# Minibinder variants against a Cryobacterium DUF4258 protein

The target was the DUF4258 domain-containing protein from Cryobacterium.

Target sequence: MEFSTLQTTLPISDLEHAGRARKVAERLDDLRAHGRHGYTLANTLTVTVTVTGTNYVTIIDTLTKDQPK

Starting binder sequence: SQQITLIVDFETDENGDYVLVADIKVQKYFFRVRKLVPEPTDETAERGTNMALDIIMFLAIKSRAYGPGMDIRKVVREIEEKFGVEVDLKIENN

Computed backbone of the complex, before any changes:
Amino acid sequence: MEFSTLQTTLPISDLEHAGRARKVAERLDDLRAHGRHGYTLANTLTVTVTVTGTNYVTIIDTLTKDQPK
Amino acid sequence: SQQITLIVDFETDENGDYVLVADIKVQKYFFRVRKLVPEPTDETAERGTNMALDIIMFLAIKSRAYGPGMDIRKVVREIEEKFGVEVDLKIENN
């Protein structure tokens, strides 16, 4: 079993809808590319991040690939 | 999906040295990660945040690999060695 991780950072502000949508679309494209290479989405972590008072969200996807027969 | 909280900030230790502190809450576990940094800048905050996210990914992989029998204190020692950090672990009563 092989593991891969993807990390996507989303702005929290309501005023950044387009930026957030773009990051979500990028994540979906990355997941599709992994799926084409035999990966399955195994887990998703949503991390609420505060760095010196500034907040955002990071999504961490764990993907797995079974051993070839 | 799981909800995780990461809080990154700086402290000054008793010697006047700068310490990056990353507080990670995952389920019942609270990890306080400490690493000496040369200065409290946006760059060192970013590097420390990326390190903390890598620690979270490491925890997720170890949790999946070991399952319910995971020896959390062994994993903490692996984190300290791999990332060059000090980790204090607290386990909540729930």
């Amino acid at each position: 079993m092989e593991f891969s991780t993807l990390q996507t950072t989303l702005p929290i502000s309501d005023l950044e809808h387009a930026g957030r949508a773009r990051k979500v679309a990028e994540r979906l494209d990355d997941l599709r590319a992994h799926g084409r290479h035999g990966y399955t989405l195994a887990n998703t972590l949503t991390v609420t991040v505060t760095v010196t008072g500034t907040n955002y969200v990071t999504i961490i996807d764990t993907l797995t690939k079974d051993q070839p027969k | 999906s799981q909800q995780i909280t990461l809080i990154v900030d700086f402290e000054t230790d008793e010697n006047g040295d700068y310490v990056l502190v990353a507080d990670i809450k995952v389920q019942k576990y609270f990890f306080r990660v400490r690493k000496l940094v040369p200065e409290p800048t946006d760059e060192t905050a970013e590097r420390g945040t990326n390190m903390a996210l890598d620690i979270i990914m490491f925890l997720a992989i170890k949790s999946r690999a070991y399952g319910p029998g995971m020896d959390i204190r062994k994993v903490v020692r692996e984190i300290e060695e791999k990332f060059g950090v000090e980790v204090d672990l607290k386990i909540e009563n729930n």

All structures and binding outcomes described here were computed predictions, not measurements.

## p.Ile7Arg

Ile7, on the binder's first strand, rested against target Thr50. Replacing it with arginine had a neutral predicted effect relative to the starting design, which remained the reference, the best design so far. Arg7 still reached Thr50, probably through its aliphatic stem, and the loss of some contacts at binder Gln2 and Leu53 carried no evident cost.

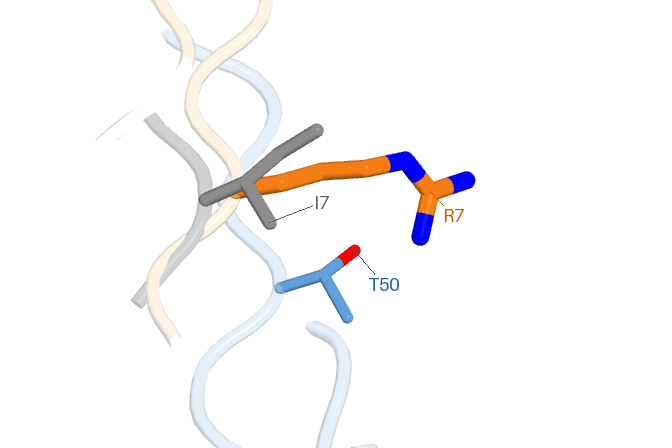
The p.Ile7Arg replacement beside target Thr50, with the old side chain gray, the new one orange and target residues blue. Throughout, dashed lines are the polar contacts of just the one model drawn; the text counts only contacts that most of the models share.

## p.Val8Pro

Binder Val8 formed backbone hydrogen bonds with target Thr50 and Thr52 and touched Val51. Proline here was disfavored by the calculation. It kept the Val51 contact, but the hydrogen bonds vanished, as did contacts from binder Ile7, Phe10 and Thr49. Proline lacks an amide hydrogen and restricts the backbone, which likely disrupted pairing between the binder and target strands.

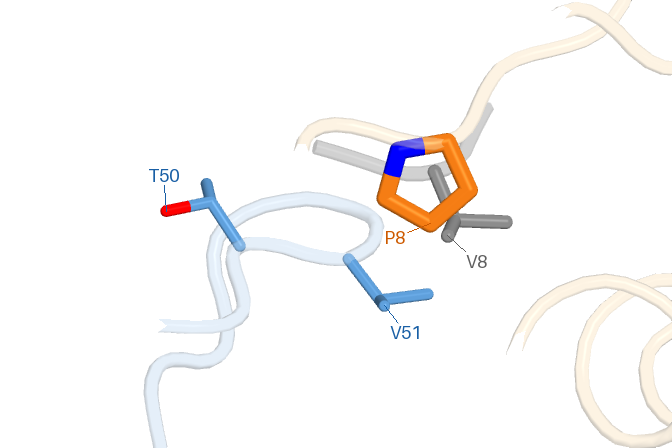
The p.Val8Pro replacement with target Thr50 and Val51.

## p.Thr49Ile

On the binder's first helix, Thr49 lay against target Val51. The predicted effect of isoleucine was negative. Ile49 still met Val51, and binder Ile56 and Ile61 gained contacts, but Ile7 and Phe10 lost theirs and Val8 lost its backbone bond to target Thr52. The bulkier side chain may have pried that end of the strand away.

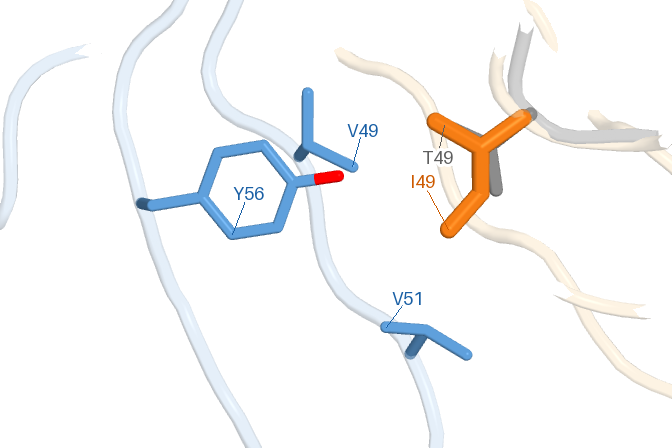
The p.Thr49Ile replacement with target Val49, Val51 and Tyr56.

## p.Gln2Met

Binder Gln2 paired its backbone with target Thr44 and Thr46 and leaned on Leu45. The calculation was indifferent to methionine. Met2 preserved the Leu45 contact and the Thr46 bond while losing the bond to Thr44, suggesting that this outermost link mattered little.

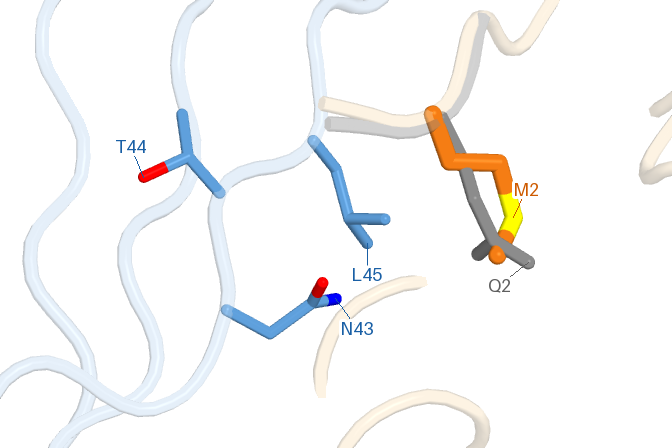
The p.Gln2Met replacement with target Asn43, Thr44 and Leu45.

## p.Gln3Asn

Next along the binder strand, Gln3 only grazed target Thr46 and Thr48. Shortening it to asparagine left the prediction essentially unchanged. Asn3 just brushed Thr46, so neither amide seemed to contribute much.

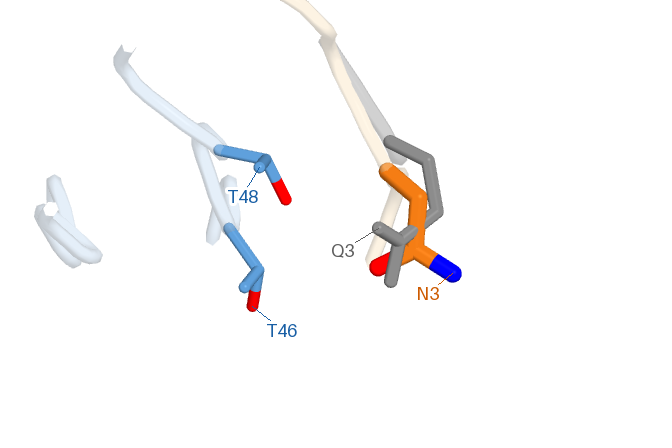
The p.Gln3Asn replacement with target Thr46 and Thr48.

## p.Leu6Lys

Binder Leu6 sat mid-strand, its backbone hydrogen-bonded to target Thr48 and Thr50 and its side chain against Val49. Lysine was strongly disfavored by the calculation. No reliable bound arrangement emerged, so new contacts could not be assigned. A plausible cause was the cost of burying a charge in a nonpolar site.

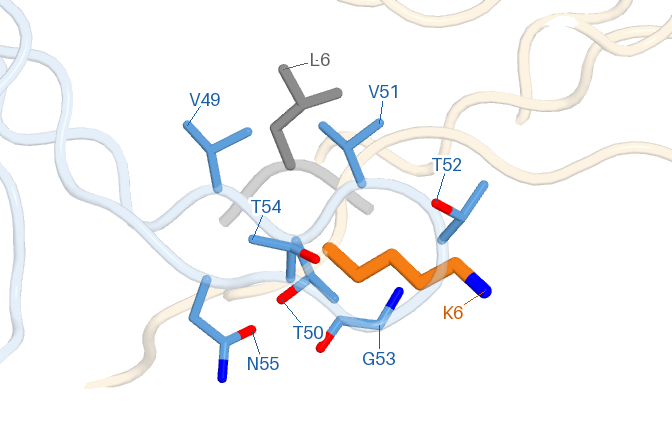
The p.Leu6Lys variant laid onto the reference pose, with target Val49, Thr50, Val51, Thr52 and their neighbors.

## p.Leu6Phe

This variant exchanged the same leucine, beside target Val49, for phenylalanine. The predicted effect was strongly negative, and the binder's placement became uncertain. Hydrophobicity alone was apparently insufficient, perhaps because a flat, rigid ring could not fit where branched leucine had.

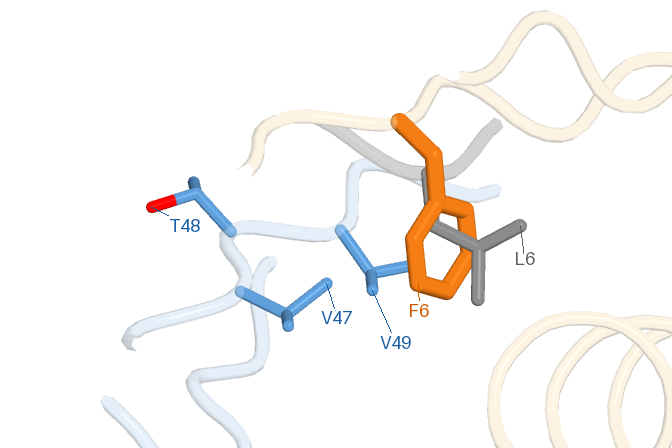
The p.Leu6Phe replacement with target Val47, Thr48 and Val49.

## p.Leu6Trp

Tryptophan brought a fused ring system to the spot where binder Leu6 met target Val49. The calculation disfavored it by a wide margin and gave no trustworthy complex. As with phenylalanine, crowding was a reasonable guess.

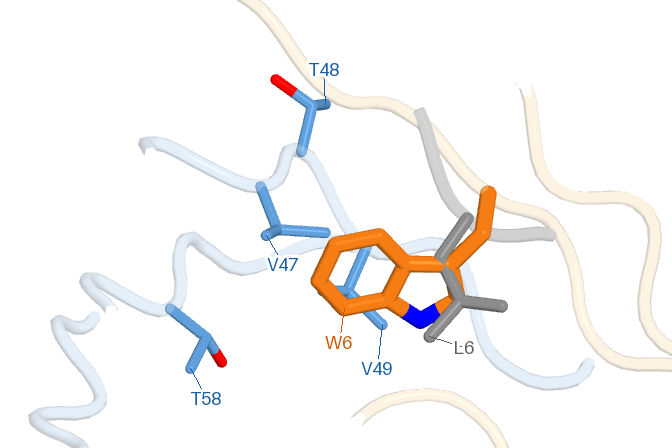
The p.Leu6Trp variant laid onto the reference pose, with target Val47, Thr48, Val49 and Thr58.

## p.Leu6Tyr

Replacing binder Leu6 with tyrosine put a hydroxyl-bearing ring next to target Val49. A large negative effect was predicted, again without a dependable binding geometry. Tyrosine may have combined excess bulk with a buried polar group. Taken together, the replacements here suggested a snug, nonpolar site.

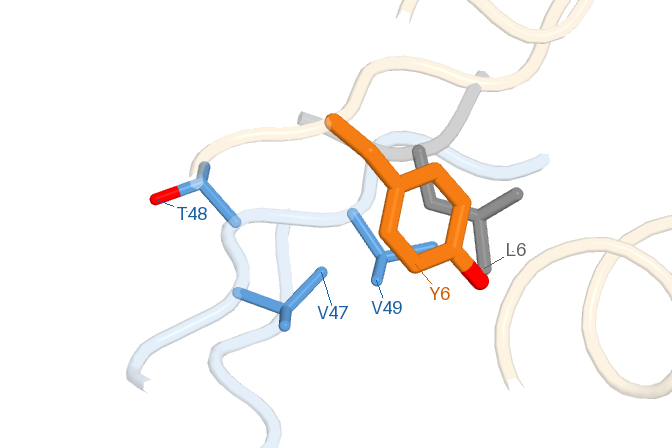
The p.Leu6Tyr replacement with target Val47, Thr48 and Val49.

## p.Phe10Leu

Toward the far end of the binder strand, Phe10 contacted target Thr52. Leucine was neither favored nor disfavored. Leu10 had no persistent partner on the target and binder Ile7 lost its contact, while binder Ile56 gained target Ile60 and binder Ile61 gained target Phe3 and Thr5. Either these shifts balanced or the ring had added little.

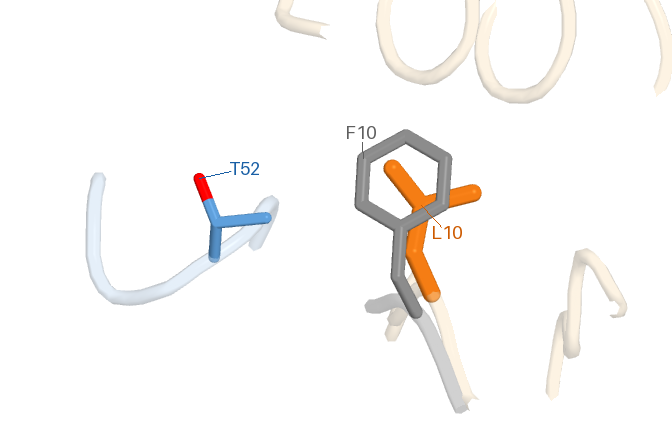
The p.Phe10Leu replacement with target Thr52.

## p.Met57Lys

Met57, on the binder's first helix, rested on target Ile60. Lysine in its place was strongly favored by the calculation. Lys57 kept that contact, extended to target Thr5 and Gln7, and hydrogen-bonded to Gln7. Its carbon chain probably supplied methionine-like packing while its amino group suited the polar residues beyond.

Elsewhere, binder Ser1 gained a hydrogen bond to target Thr46, binder Ile56 and Ile61 met target Ile60 and Phe3 respectively, and binder Leu53 left target Thr58. This variant became the reference, and Lys57 was carried forward.

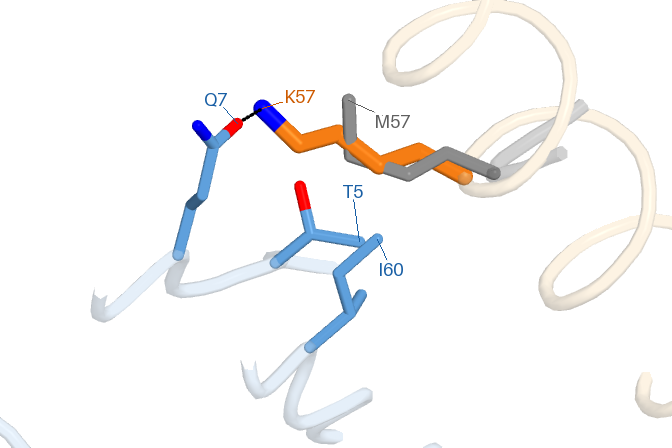
The p.Met57Lys replacement with target Thr5, Gln7 and Ile60.

## p.Ile7Leu

In the new reference, binder Ile7 still touched target Thr50. Switching to its isomer leucine made no appreciable predicted difference. Leu7 held the same contact, so the position of the side chain's branch appeared unimportant.

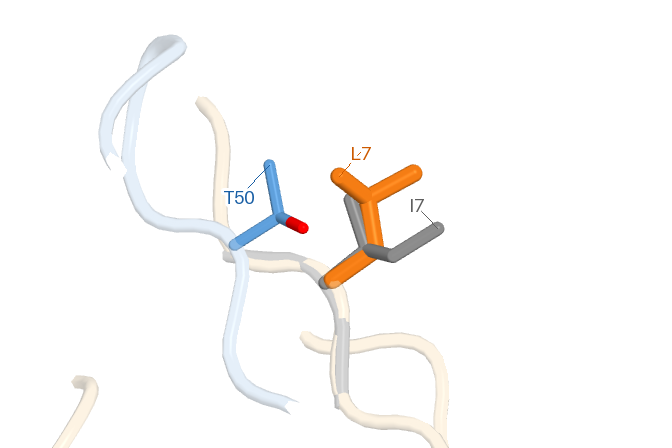
The p.Ile7Leu replacement with target Thr50.

## p.Ile61Met

One helical turn beyond Lys57, binder Ile61 nestled against target Phe3 and Thr5. For methionine, the predicted effect was negative. Met61 only skimmed Phe3. Binder Leu53 regained target Thr58, but binder Lys57 and Ala65 lost target Thr5 and Phe3 respectively, and the Ser1 hydrogen bond disappeared. Compact, branched isoleucine probably seated the helix better than flexible methionine.

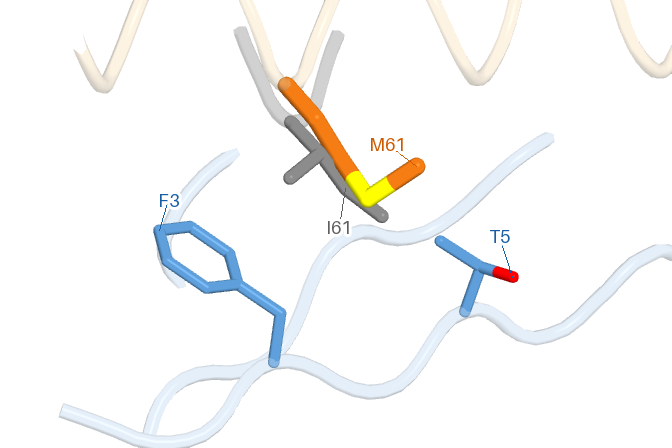
The p.Ile61Met replacement with target Phe3 and Thr5.

## p.Ile7Thr

Threonine introduced a smaller, polar side chain where binder Ile7 met target Thr50. The calculation showed no real preference. Thr7 made only glancing contact with Thr50, implying that close packing here was dispensable.

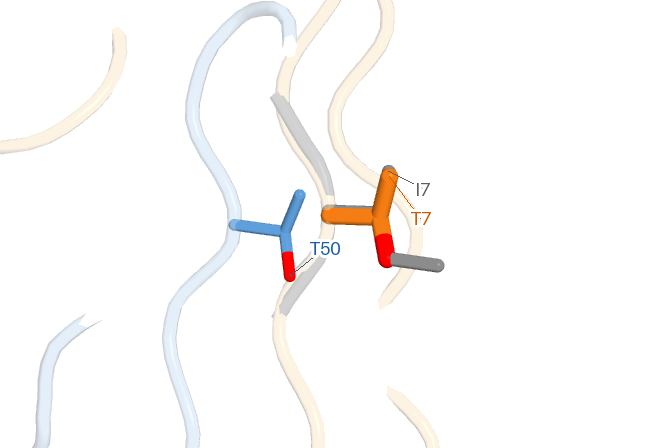
The p.Ile7Thr replacement with target Thr50.

## p.Ala60Gly

Ala60, in the binder helix, made faint contact with target Leu45 and Thr62. Glycine was heavily disfavored by the calculation. Gly60 had no lasting target contact, but so small a loss hardly explained the result. Glycine may have destabilized the helix or left a cavity where the methyl group had been.

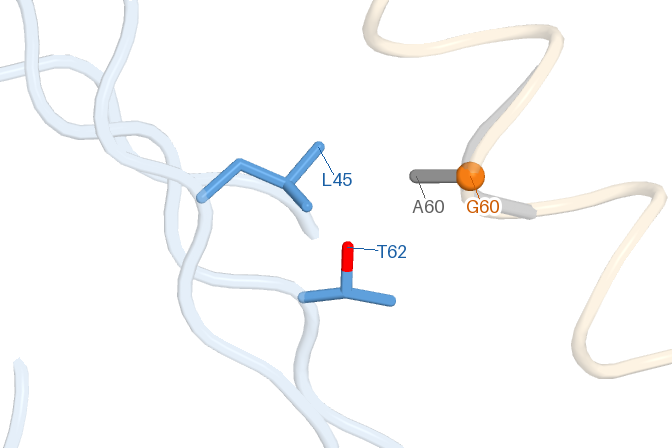
The p.Ala60Gly replacement with target Leu45 and Thr62.

## p.Lys57Leu

Binder Lys57 lay across target Thr5, Gln7 and Ile60 and hydrogen-bonded to Gln7. Leucine had a negative predicted effect. It lost that bond and only loosely approached target Thr5, Leu45, Ile60 and Thr62. Binder Leu53 gained contacts, while Ser1 and Gln2 lost some. Like methionine, leucine lacked the polar tip that likely made lysine a good match.

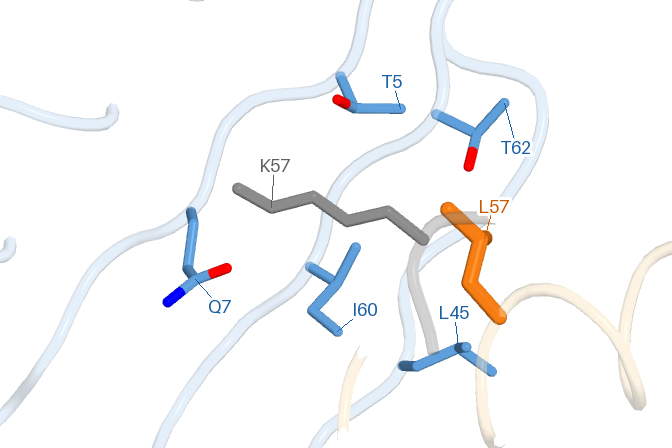
The p.Lys57Leu replacement with target Thr5, Gln7, Leu45, Ile60 and Thr62.

## p.Gln3Asn alongside Lys57

With Lys57 present, binder Gln3 sat against target Thr46. Asparagine was again neutral in the calculation. Asn3 scarcely reached Thr46, and binder Ser1 lost its hydrogen bond to that residue, suggesting that neither interaction was essential.

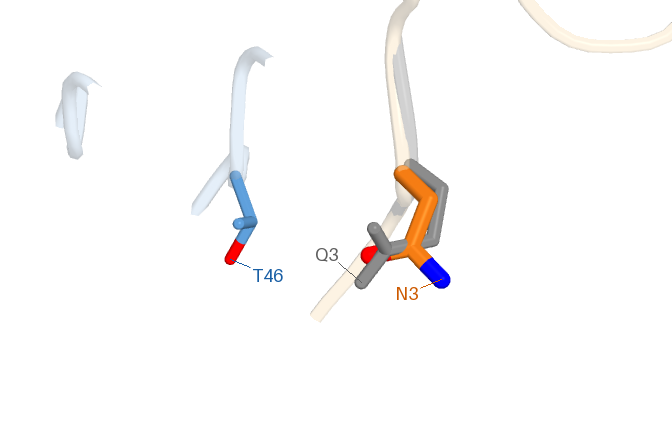
The p.Gln3Asn replacement with target Thr46.

## p.Ile4Val

On the binder strand, Ile4 contacted target Leu45 and Val47 and formed backbone hydrogen bonds with Thr46 and Thr48. Valine was favored by the calculation, and this variant became the reference. Val4 made the same contacts, so they did not explain the gain. Removing a carbon may have eased crowding while preserving the beta branching that suits strands.

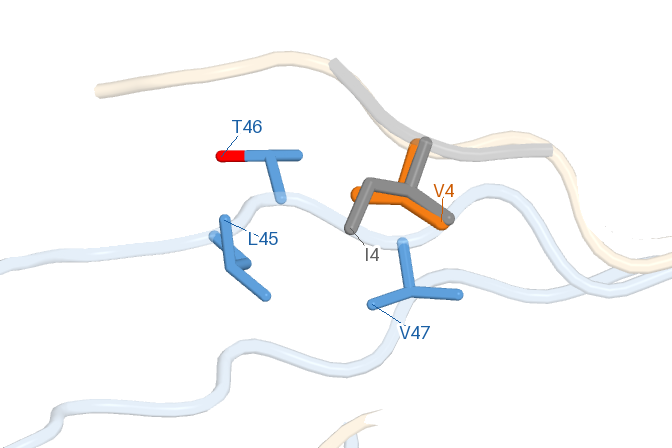
The p.Ile4Val replacement with target Leu45, Thr46 and Val47.

## p.Ile4Val + p.Met57Lys

The best design overall carried p.Ile4Val + p.Met57Lys. The calculation strongly favored it over the starting binder, and its interface was predicted with confidence.

Final binder sequence: SQQVTLIVDFETDENGDYVLVADIKVQKYFFRVRKLVPEPTDETAERGTNMALDIIKFLAIKSRAYGPGMDIRKVVREIEEKFGVEVDLKIENN

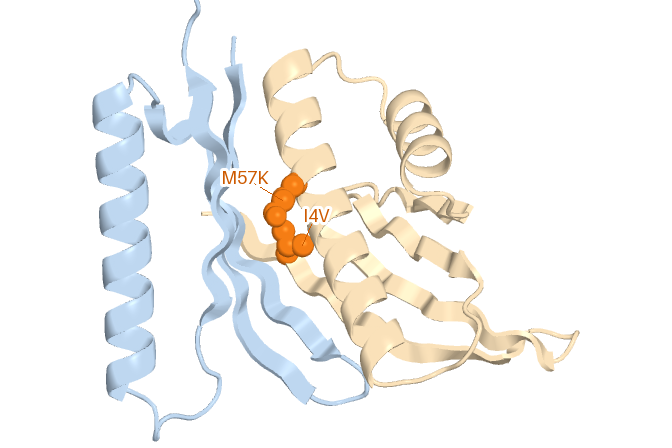
The whole final complex, with the target pale blue, the binder pale orange and the side chains of p.Ile4Val + p.Met57Lys as orange spheres.

## What this target wants from a binder

The predictions favored a binder strand that paired with target Thr44 through Thr52, using the backbones of binder positions 2, 4, 6 and 8. Modest aliphatic side chains suited its core: valine over isoleucine at position 4, leucine at 6 and valine at 8, facing target Leu45, Val47, Val49 and Val51. Binder positions 2, 3, 7 and 10 tolerated the replacements tried.

On the binder helix, the predictions favored lysine at 57, long enough to cover target Ile60 and able to hydrogen-bond to target Gln7. They also preferred branched isoleucine at 61 against target Phe3 and Thr5, along with alanine at 60 and threonine at 49.

The largest predicted penalties came from lysine or an aromatic ring at binder position 6 and from glycine at 60. Proline at 8, isoleucine at 49, methionine or leucine at 57 and methionine at 61 were also choices to avoid.